Biochemist: The target is the PRD domain of the anthrax toxin expression trans-acting positive regulator from Bacillus anthracis.

Its sequence is: PFPYINKQNITDLINKMEKILNVQMYTYSKHKLCVLFAITISRLLSGNTIDNVSGLILVNKNDDHYKTVASITSELQNSFGVTLHETEISFLALALLLSLGNSITT

The starting antibody Fv, numbered sequentially along each chain, heavy (HC) and light (LC), is: VH: QVQLVQSGAEVKKPGASVKVSCKASGYDFTSGFINWMRQAPGQGLEWMGWILPYYGDTTYADKFQGRVTFTLDTSISTAYMELSRLRSDDTAVYYCARGPTFTPNKDNGKWGQGTLVTVSS VL: DVVMTQSPLSLPVTLGQPASISCRSSQSLLSLGGFSFLHWYLQKPGQSPQLLIYLVSKRYWGVPDRFSGSGSGTDFTLKISRVEAEDVGVYYCMQRLNGIRTFGQGTKLEIK

Predicted structure:
């Protein structure tokens, strides 16, 4: 569904996040996270940022998941030409947390 | 087999600095977080912060911000904690620990053996 | 920071009897992912702390099933169904919501 976005690059970044956190996600959870990253990248490439959540802290910047997403930001910029602001990092960190939750609770 | 081996006990005077090492073995050093804790004699545990060996990112507890520095030497799989401007109430056993993460196994949740730092006049 | 309050701080127990340790947090530990980031550690005499229970109720590798954890929101409990001599030590709860870790004061379990 995103033919101009290289899914392998996103998968590689998700694998790096797994290594950083020292976790393994189910294949299904990783796929859903990959799709969510692709949607976010597509949105950013179209100029559609999340601007109305500037006062909303979804995942704290000291949280392990926030730091993990923030750590791969330069690779996202290099691979896709996007820059993630704090709000977008927080959103993706929530997505990561939820994907890990499905791997643990189920 | 995951191990975290810390440097030996230290005696310091007030105003000095101490650097405690934590050598990791049995796993990929860039995987996971390294946490630092301390425990004053007869007291409970206190978290000082963590470092992420993959990128070198750090988070320090507010109490220690400005006095503690975490560093790495990845060539020897070693993490370091340096605490400066020591006071007598910094006397404690200092621990490094890996994890835990969401799904800890026998390789997560390991602690070093501890390093006693004594600060006295 | 989230303050963790344990009770009791001292827990003498007769060998073979149950034990219960309470831990209360100053705010809910429930994450948006549906977990509560509450862990329990045991520090045996002369040893480093070791992970006992993670995510409220999950036993770490090698932990006997006489240990159980429960709770939600701000109130959490560690139970030992039948205390053995090897269970002596100080028990700590720890939270890591939002990445900042704080420990309870510790509960010293002793055989009377």
């Amino acid at each position: 569904p995103f033919p101009y976005i290289n899914k392998q690059n996103i998968t590689d970044l998700i694998n790096k996040m797994e290594k950083i956190l020292n976790v393994q996600m189910y294949t299904y959870s990783k796929h859903k996270l990959c799709v969510l990253f692709a949607i976010t990248i597509s949105r950013l490439l179209s100029g559609n940022t999340i601007d109305n959540v500037s006062g909303l802290i979804l995942v704290n910047k000291n949280d392990d998941h926030y730091k993990t997403v923030a750590s791969i930001t330069s690779e996202l910029q290099n691979s896709f030409g996007v820059t993630l602001h704090e709000t977008e990092i927080s959103f993706l960190a929530l997505a990561l947390l939820l994907s890990l939750g499905n791997s643990i609770t189920t | 087999q995951v191990q975290l081996v810390q440097s030996g006990a230290e005696v310091k005077k007030p105003g000095a600095s101490v650097k405690v090492s934590c050598k990791a073995s049995g796993y990929d050093f860039t995987s996971g977080f390294i946490n630092w804790m301390r425990q004053a004699p007869g007291q409970g545990l206190e978290w000082m912060g963590w470092i992420l060996p993959y990128y070198g990112d750090t988070t320090y507890a507010d109490k220690f911000q400005g006095r503690v520095t975490f560093t790495l030497d990845t060539s020897i799989s070693t993490a370091y904690m340096e605490l400066s401007r020591l006071r007598s109430d910094d006397t404690a056993v200092y621990y490094c620990a890996r994890g835990p993460t969401f799904t800890p196994n026998k390789d997560n949740g390991k602690w070093g053996q501890g390093t006693l730092v004594t600060v006295s006049s | 920071d989230v303050v963790m309050t344990q009770s009791p701080l001292s827990l003498p127990v007769t060998l073979g009897q149950p034990a219960s340790i309470s831990c209360r947090s100053s705010q809910s530990l429930l994450s948006l992912g549906g977990f509560s980031f509450l862990h329990w550690y045991l520090q045996k005499p002369g040893q480093s702390p070791q992970l006992l229970i993670y995510l409220v109720s999950k036993r770490y590798w090698g932990v006997p099933d006489r240990f159980s954890g429960s709770g939600s929101g701000t109130d959490f409990t560690l139970k030992i169904s039948r205390v053995e001599a090897e269970d002596v030590g100080v028990y700590y709860c720890m939270q890591r919501l939002n990445g900042i870790r704080t420990f309870g004061q510790g509960t010293k379990l002793e055989i009377k």

Structural biologist: Every structure and outcome here reflects a computed view of the interface, not a laboratory measurement.

Biochemist: Does HC Asn105 to Arg weaken or strengthen binding?

Structural biologist: Neither; predicted binding is steady. The asparagine, in CDR-H3, has no consistent partner, while arginine reaches target Asn22, lying against it and forming a hydrogen bond. Meanwhile, LC Phe35 and LC Phe37 lose contact with target Leu97, which may offset the gain. The starting sequence remains the working design.

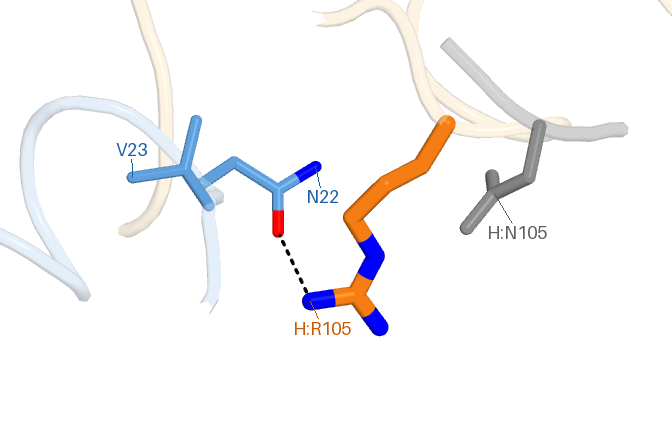
HC Asn105 to Arg near target Asn22 and Val23, with the old side chain gray, the new one orange and target residues blue. The close-ups each come from a single predicted structure, whose polar contacts are dashed; the text counts only contacts that most of the models share.

Biochemist: How does HC Trp50 to His compare with the working design?

Structural biologist: It matches it closely in predicted affinity and isn't kept. The CDR-H2 tryptophan rests against target Lys67, which the smaller histidine only grazes. HC Asp57, HC Thr58 and HC Thr59 pick up polar contacts with that lysine, perhaps compensating.

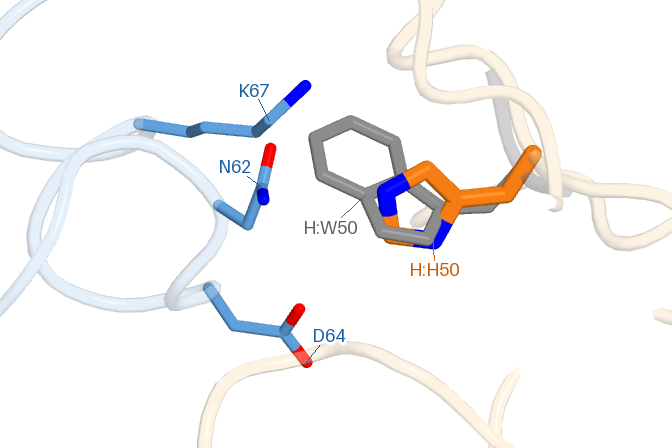
HC Trp50 to His, with target Asn62, Asp64 and Lys67.

Biochemist: Would HC Ser31 to Leu, LC Ser31 to Met and LC Gly99 to Glu together tighten or loosen the grip?

Structural biologist: Loosen it greatly, the predictions say, leaving no reliable bound arrangement. Leucine cannot reproduce the side-chain hydrogen bonding of HC Ser31, which engages target Asn22 and the Lys19 backbone. LC Ser31 skims target Leu97, and LC Gly99 lies near target Asp63 and Asp64, which might repel glutamate. No single edit can be blamed, and all are dropped.

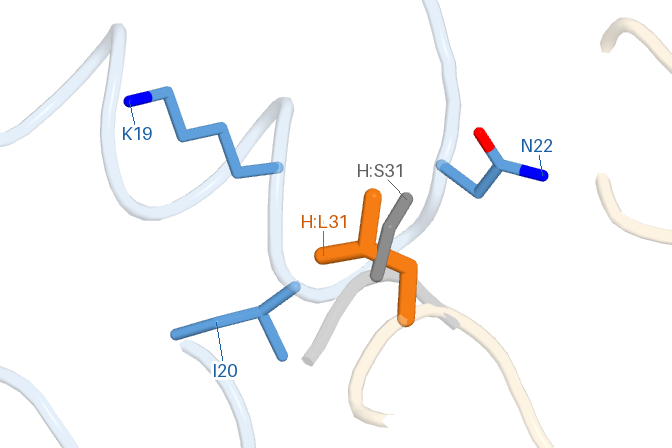
HC Ser31 to Leu, with target Lys19, Ile20 and Asn22.

Biochemist: Is LC Phe35 to Ile a favorable edit?

Structural biologist: It is predicted to be neutral, so phenylalanine stays. This CDR-L1 ring lies against target Leu97 and Gly101, whereas isoleucine keeps only the glycine contact. A smaller hydrophobic side chain seems adequate on this helix.

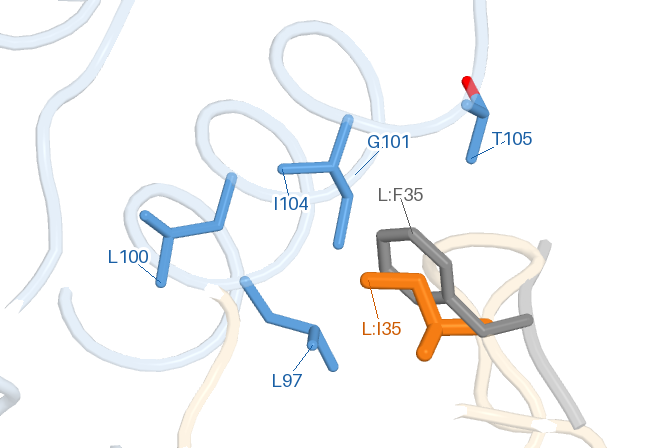
LC Phe35 to Ile, with target Leu97, Gly101 and Ile104.

Biochemist: Would HC Asp28 to Trp compromise the binder's hold?

Structural biologist: Yes, the predicted hold is far worse, and the edit is discarded. The aspartate, in CDR-H1, forms a salt bridge with target Lys19. Tryptophan removes the charge and adds bulk, either of which could matter, but the complex is too uncertain to reveal its contacts.

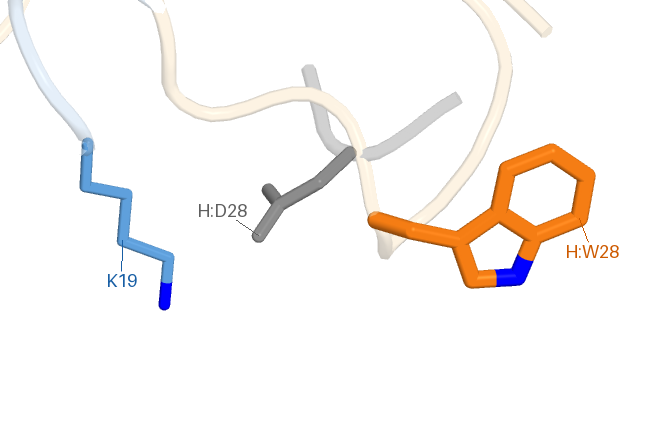
HC Asp28 to Trp, with target Lys19.

Biochemist: Does HC Asp57 to Tyr weaken or strengthen binding?

Structural biologist: It weakens predicted binding sharply and is rejected. The CDR-H2 aspartate only brushes target Ser71, and with tyrosine there is no trustworthy placement of the antibody. A large ring may not fit here, though the contacts cannot establish that.

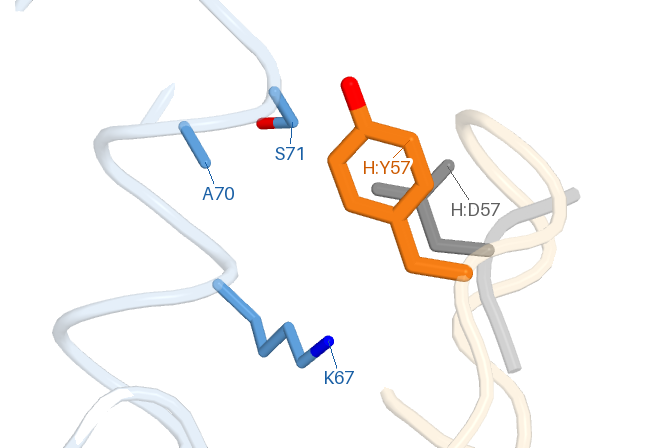
HC Asp57 to Tyr, with target Lys67, Ala70 and Ser71.

Biochemist: How does HC Asp28 to Glu compare in affinity?

Structural biologist: It is predicted to be about level with the working design, which stays unchanged. Glutamate preserves the salt bridge to target Lys19 and also lies along that residue, although HC Thr30 loses its hydrogen bond there. Extra length appears tolerable when the negative charge remains.

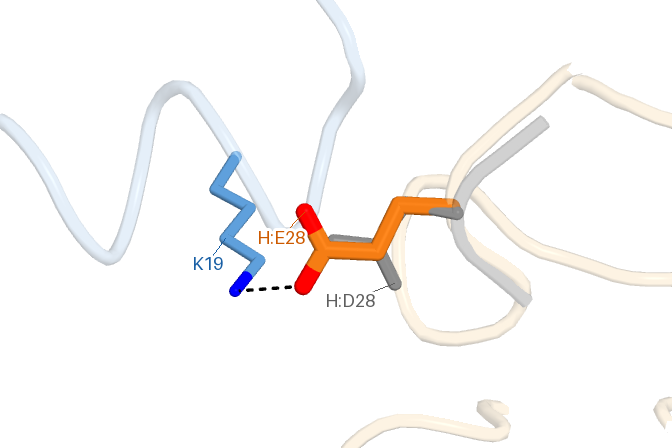
HC Asp28 to Glu, with target Lys19.

Biochemist: Would HC Gly32 to Gln, HC Asn108 to His and LC Lys58 to Leu tighten or loosen the grip?

Structural biologist: Neither, by prediction, and none is kept. HC Gly32 makes backbone hydrogen bonds with target Lys19 and Ile20; glutamine bonds only to the former's backbone. HC His108 still touches target Asn22 but loses the asparagine's hydrogen bond. LC position 58 stays at the fringe, near target Ile104. The individual effects cannot be separated.

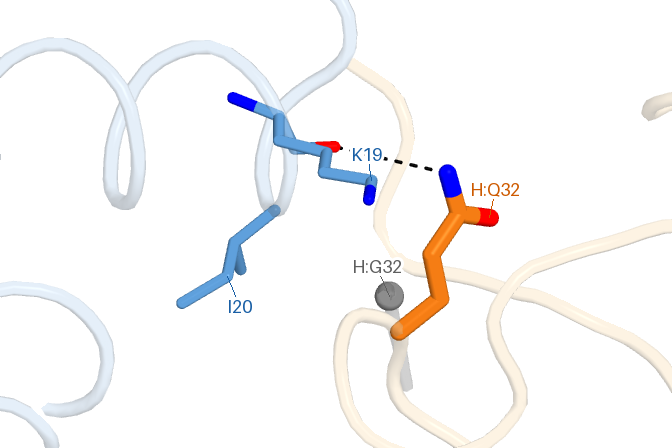
HC Gly32 to Gln, with target Lys19 and Ile20 and the old binder superimposed on the new pose.

Biochemist: Is LC Phe35 to Tyr favorable for binding?

Structural biologist: No, it is predicted to be slightly unfavorable and is left out. Tyrosine hydrogen bonds to the backbone of target Gly101 and touches Ile104, but gives up Leu97. Across the interface, HC Thr30 and HC Ser31 lose hydrogen bonds to target Lys19 and Asn22, so accommodating the hydroxyl may carry a cost elsewhere.

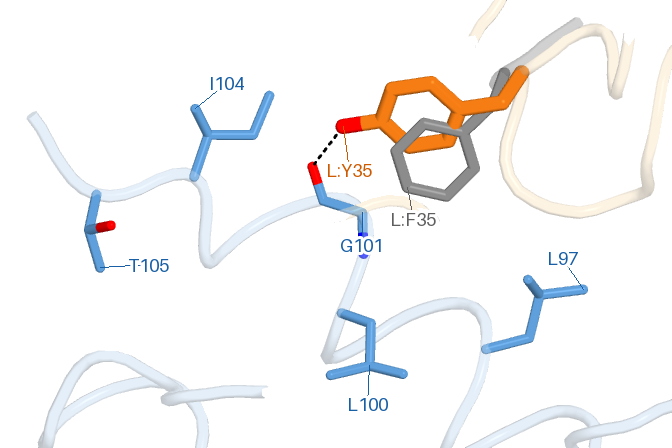
LC Phe35 to Tyr, with target Leu97, Gly101 and Ile104.

Biochemist: Would HC Thr58 to Glu compromise the hold?

Structural biologist: Yes, the modelled hold is weaker, so threonine stays. Either residue makes only glancing contact with target Lys67, and glutamate gains no salt bridge. HC Phe33 slips off target Ile20 and HC Tyr54 off target Lys19 as other contacts form, but nothing at the edited position clearly explains the decline.

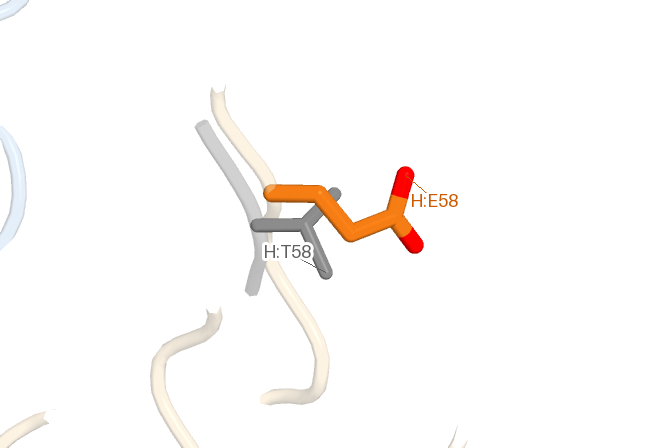
HC Thr58 to Glu, with no target residue near enough to be drawn.

Biochemist: Do HC Leu52 to Ile, HC Asp57 to Thr and HC Asn105 to Arg together weaken or strengthen binding?

Structural biologist: They strengthen predicted binding, and all enter the working design. Isoleucine preserves leucine's contact with target Ile20. Threonine hydrogen bonds to target Ser71, which aspartate hardly reaches, and arginine settles against target Asn22. Since the arginine is neutral alone, the CDR-H2 edits or the combination probably matter, but this trial isolates neither.

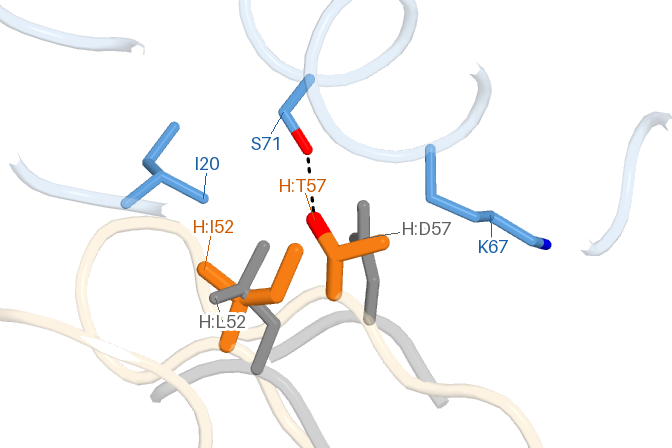
HC Leu52 to Ile and HC Asp57 to Thr, with target Ile20, Lys67 and Ser71.

Biochemist: How does LC Phe35 to Ile compare with this new working design?

Structural biologist: Predicted affinity is again a close match, and the edit isn't adopted. The ring now touches target Gly101 and Ile104, while isoleucine reaches only the glycine. HC Pro100 and HC Phe102 gain contact with target Leu21, possibly making up the difference.

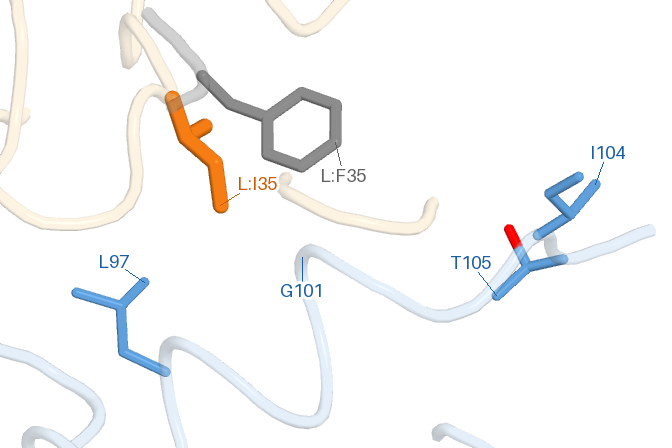
LC Phe35 to Ile, with target Leu97, Gly101, Ile104 and Thr105.

Biochemist: Would HC Tyr55 to His tighten or loosen the grip?

Structural biologist: Neither is expected, so tyrosine remains. It spans target Ile20, Ser71 and Ile72 and hydrogen bonds to Glu75. Histidine engages only target Ser71, touching it and bonding to its backbone. The contacts don't readily explain why giving up so much costs so little.

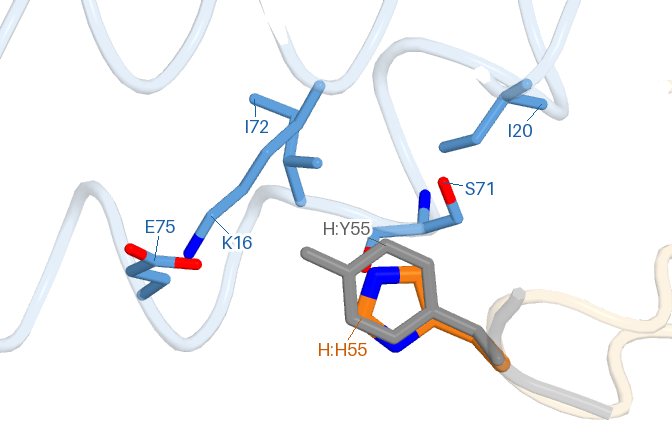
HC Tyr55 to His, with target Ile20, Ser71, Ile72 and Glu75.

Biochemist: Is HC Thr101 to Ile a favorable edit?

Structural biologist: Yes, predicted binding improves, and it joins the working design. The CDR-H3 threonine touches target Leu21 and hydrogen bonds to its backbone, yet isoleucine has no persistent target contact. Instead, HC Pro100 meets target Leu21 and LC Phe35 meets target Leu100. The benefit may be indirect, through how the loop settles.

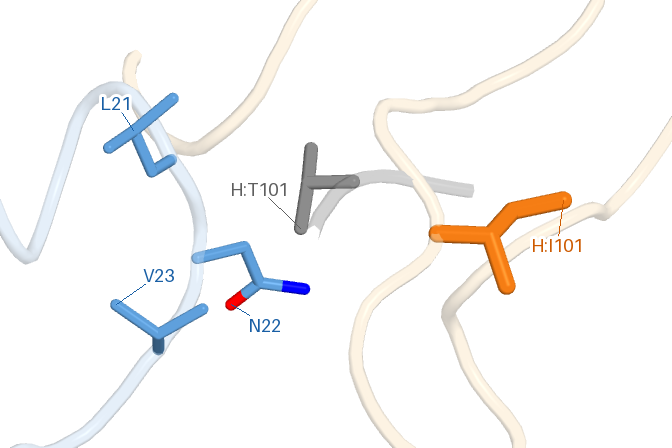
HC Thr101 to Ile, with target Leu21, Asn22 and Val23.

Biochemist: Would HC Asp28 to Gln compromise the hold?

Structural biologist: Probably, though the prediction leaves some doubt, and aspartate stays. Glutamine replaces the salt bridge to target Lys19 with a hydrogen bond. Because the similarly sized glutamate is tolerated, negative charge looks like the useful feature.

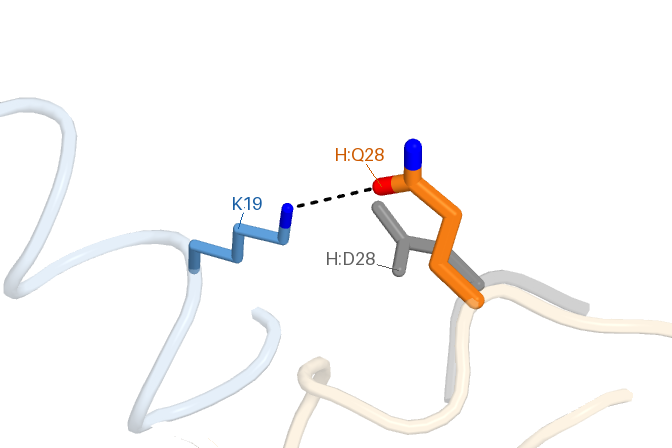
HC Asp28 to Gln, with target Lys19.

Biochemist: Does HC Ile52 to Gln weaken or strengthen binding?

Structural biologist: It strengthens predicted binding slightly and is carried forward. Glutamine still rests on target Ile20, presumably through its methylene groups. HC Ser31 regains hydrogen bonds to target Lys19 and Asn22, and HC Trp50 bonds to target Asp64. These may outweigh the lost bond between HC Thr57 and target Ser71.

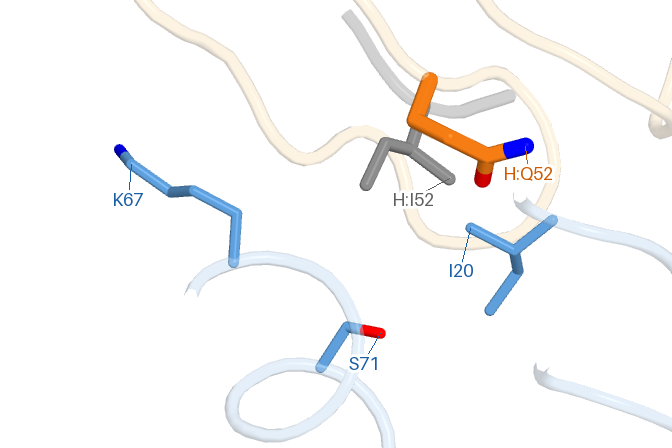
HC Ile52 to Gln, with target Ile20, Lys67 and Ser71.

Biochemist: How does the combination of HC Asp107 to Met, HC Asn108 to Ser and LC Ser31 to Leu compare?

Structural biologist: It falls short of the working design in predicted affinity and is dropped. The shorter HC Ser108 loses the hydrogen bond to target Asn22. HC Met107 and LC Leu31 find no stable partners, where their predecessors graze target Asn22 and Leu97, respectively. HC Tyr55 also loses target Ile72 and Glu75. Any of the edits could be responsible.

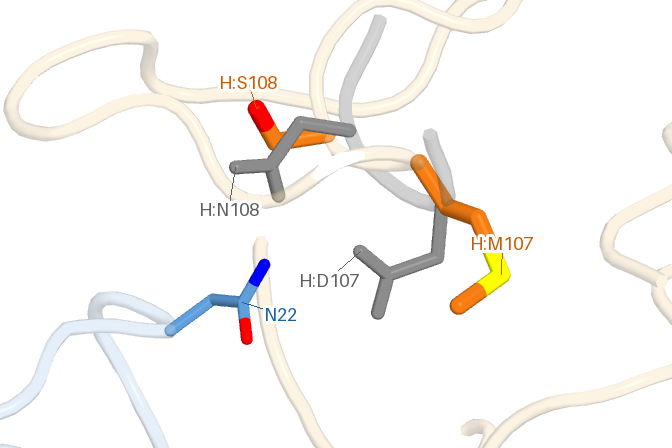
HC Asn108 to Ser and HC Asp107 to Met, with target Asn22.

Biochemist: Would LC Phe37 to Ser tighten or loosen the grip?

Structural biologist: Probably loosen it, according to the predictions, so phenylalanine is retained. Its ring sits against target His65 and Leu97, while serine makes no lasting contact. HC Ile101 gains contacts with target Leu21 and Asp64, but these seem insufficient to replace the missing nonpolar surface.

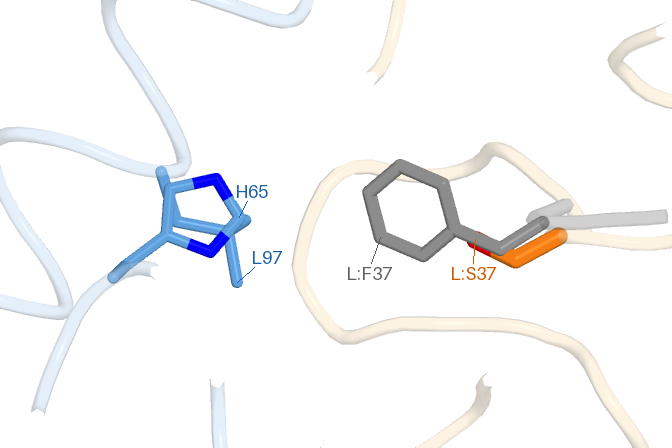
LC Phe37 to Ser, with target His65 and Leu97.

Biochemist: Would HC Gly32 to Asn compromise the hold?

Structural biologist: Unlikely; the predicted hold stays about the same, and the working design keeps glycine. Asparagine preserves the backbone hydrogen bonds with target Lys19 and Ile20 and adds contact with Asn22. Those bonds use main-chain atoms, which may explain the tolerance.

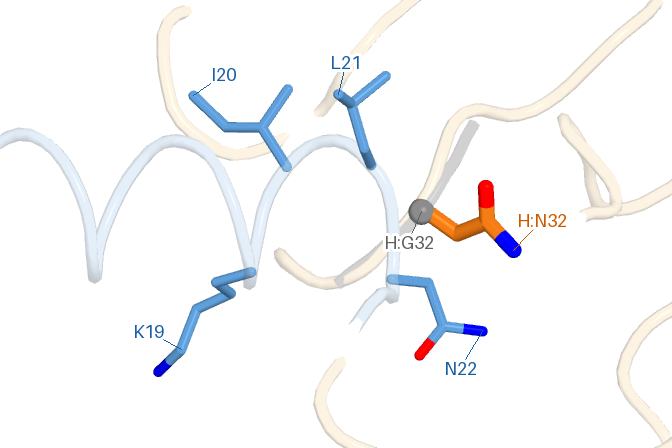
HC Gly32 to Asn, with target Lys19, Ile20, Leu21 and Asn22.

Biochemist: Which design is best overall?

Structural biologist: The one carrying HC Leu52 to Gln, HC Asp57 to Thr, HC Thr101 to Ile and HC Asn105 to Arg, with LC unchanged. It is predicted to bind far better than the start, with a confidently modelled interface.

Its sequence is: VH: QVQLVQSGAEVKKPGASVKVSCKASGYDFTSGFINWMRQAPGQGLEWMGWIQPYYGTTTYADKFQGRVTFTLDTSISTAYMELSRLRSDDTAVYYCARGPIFTPRKDNGKWGQGTLVTVSS VL: DVVMTQSPLSLPVTLGQPASISCRSSQSLLSLGGFSFLHWYLQKPGQSPQLLIYLVSKRYWGVPDRFSGSGSGTDFTLKISRVEAEDVGVYYCMQRLNGIRTFGQGTKLEIK

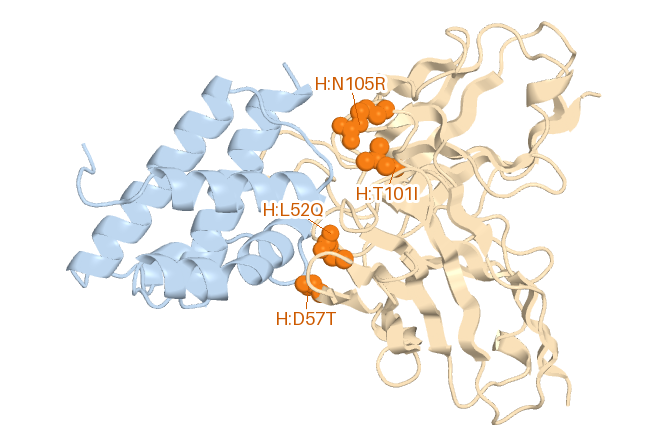
The whole final complex, with the target pale blue, the binder pale orange and side chains differing from the start as orange spheres.

Biochemist: What does this target want from a binder?

Structural biologist: Around target Lys19 to Asn22, the predictions favor an acidic residue at HC 28, backbone pairing from HC 32, and polar partners such as HC Ser31 and HC Asn108. On the target's nonpolar surface, they favor hydrophobic cover: HC Tyr54 and HC Tyr55 over Ile20, HC Phe102 among Leu21, Val23, Leu100 and Ile104, and LC Phe35 and LC Phe37 around Leu97. LC Arg96 and LC Arg101 form salt bridges with target Asp64, although these arginines, like HC Tyr54 and HC Phe102, are never varied.

The predictions also prefer isoleucine at HC 101 and, slightly, glutamine at HC 52, apparently for indirect reasons; HC Thr57 and HC Arg105 show a benefit only within a combination. Histidine is tolerated at HC 50 or HC 55, as is isoleucine at LC 35. They argue most strongly against tryptophan at HC 28, tyrosine at HC 57 and the combination of HC Leu31, LC Met31 and LC Glu99. They also disfavor glutamate at HC 58, mildly disfavor tyrosine at LC 35, and lean against removing the charge at HC 28 or the ring at LC 37.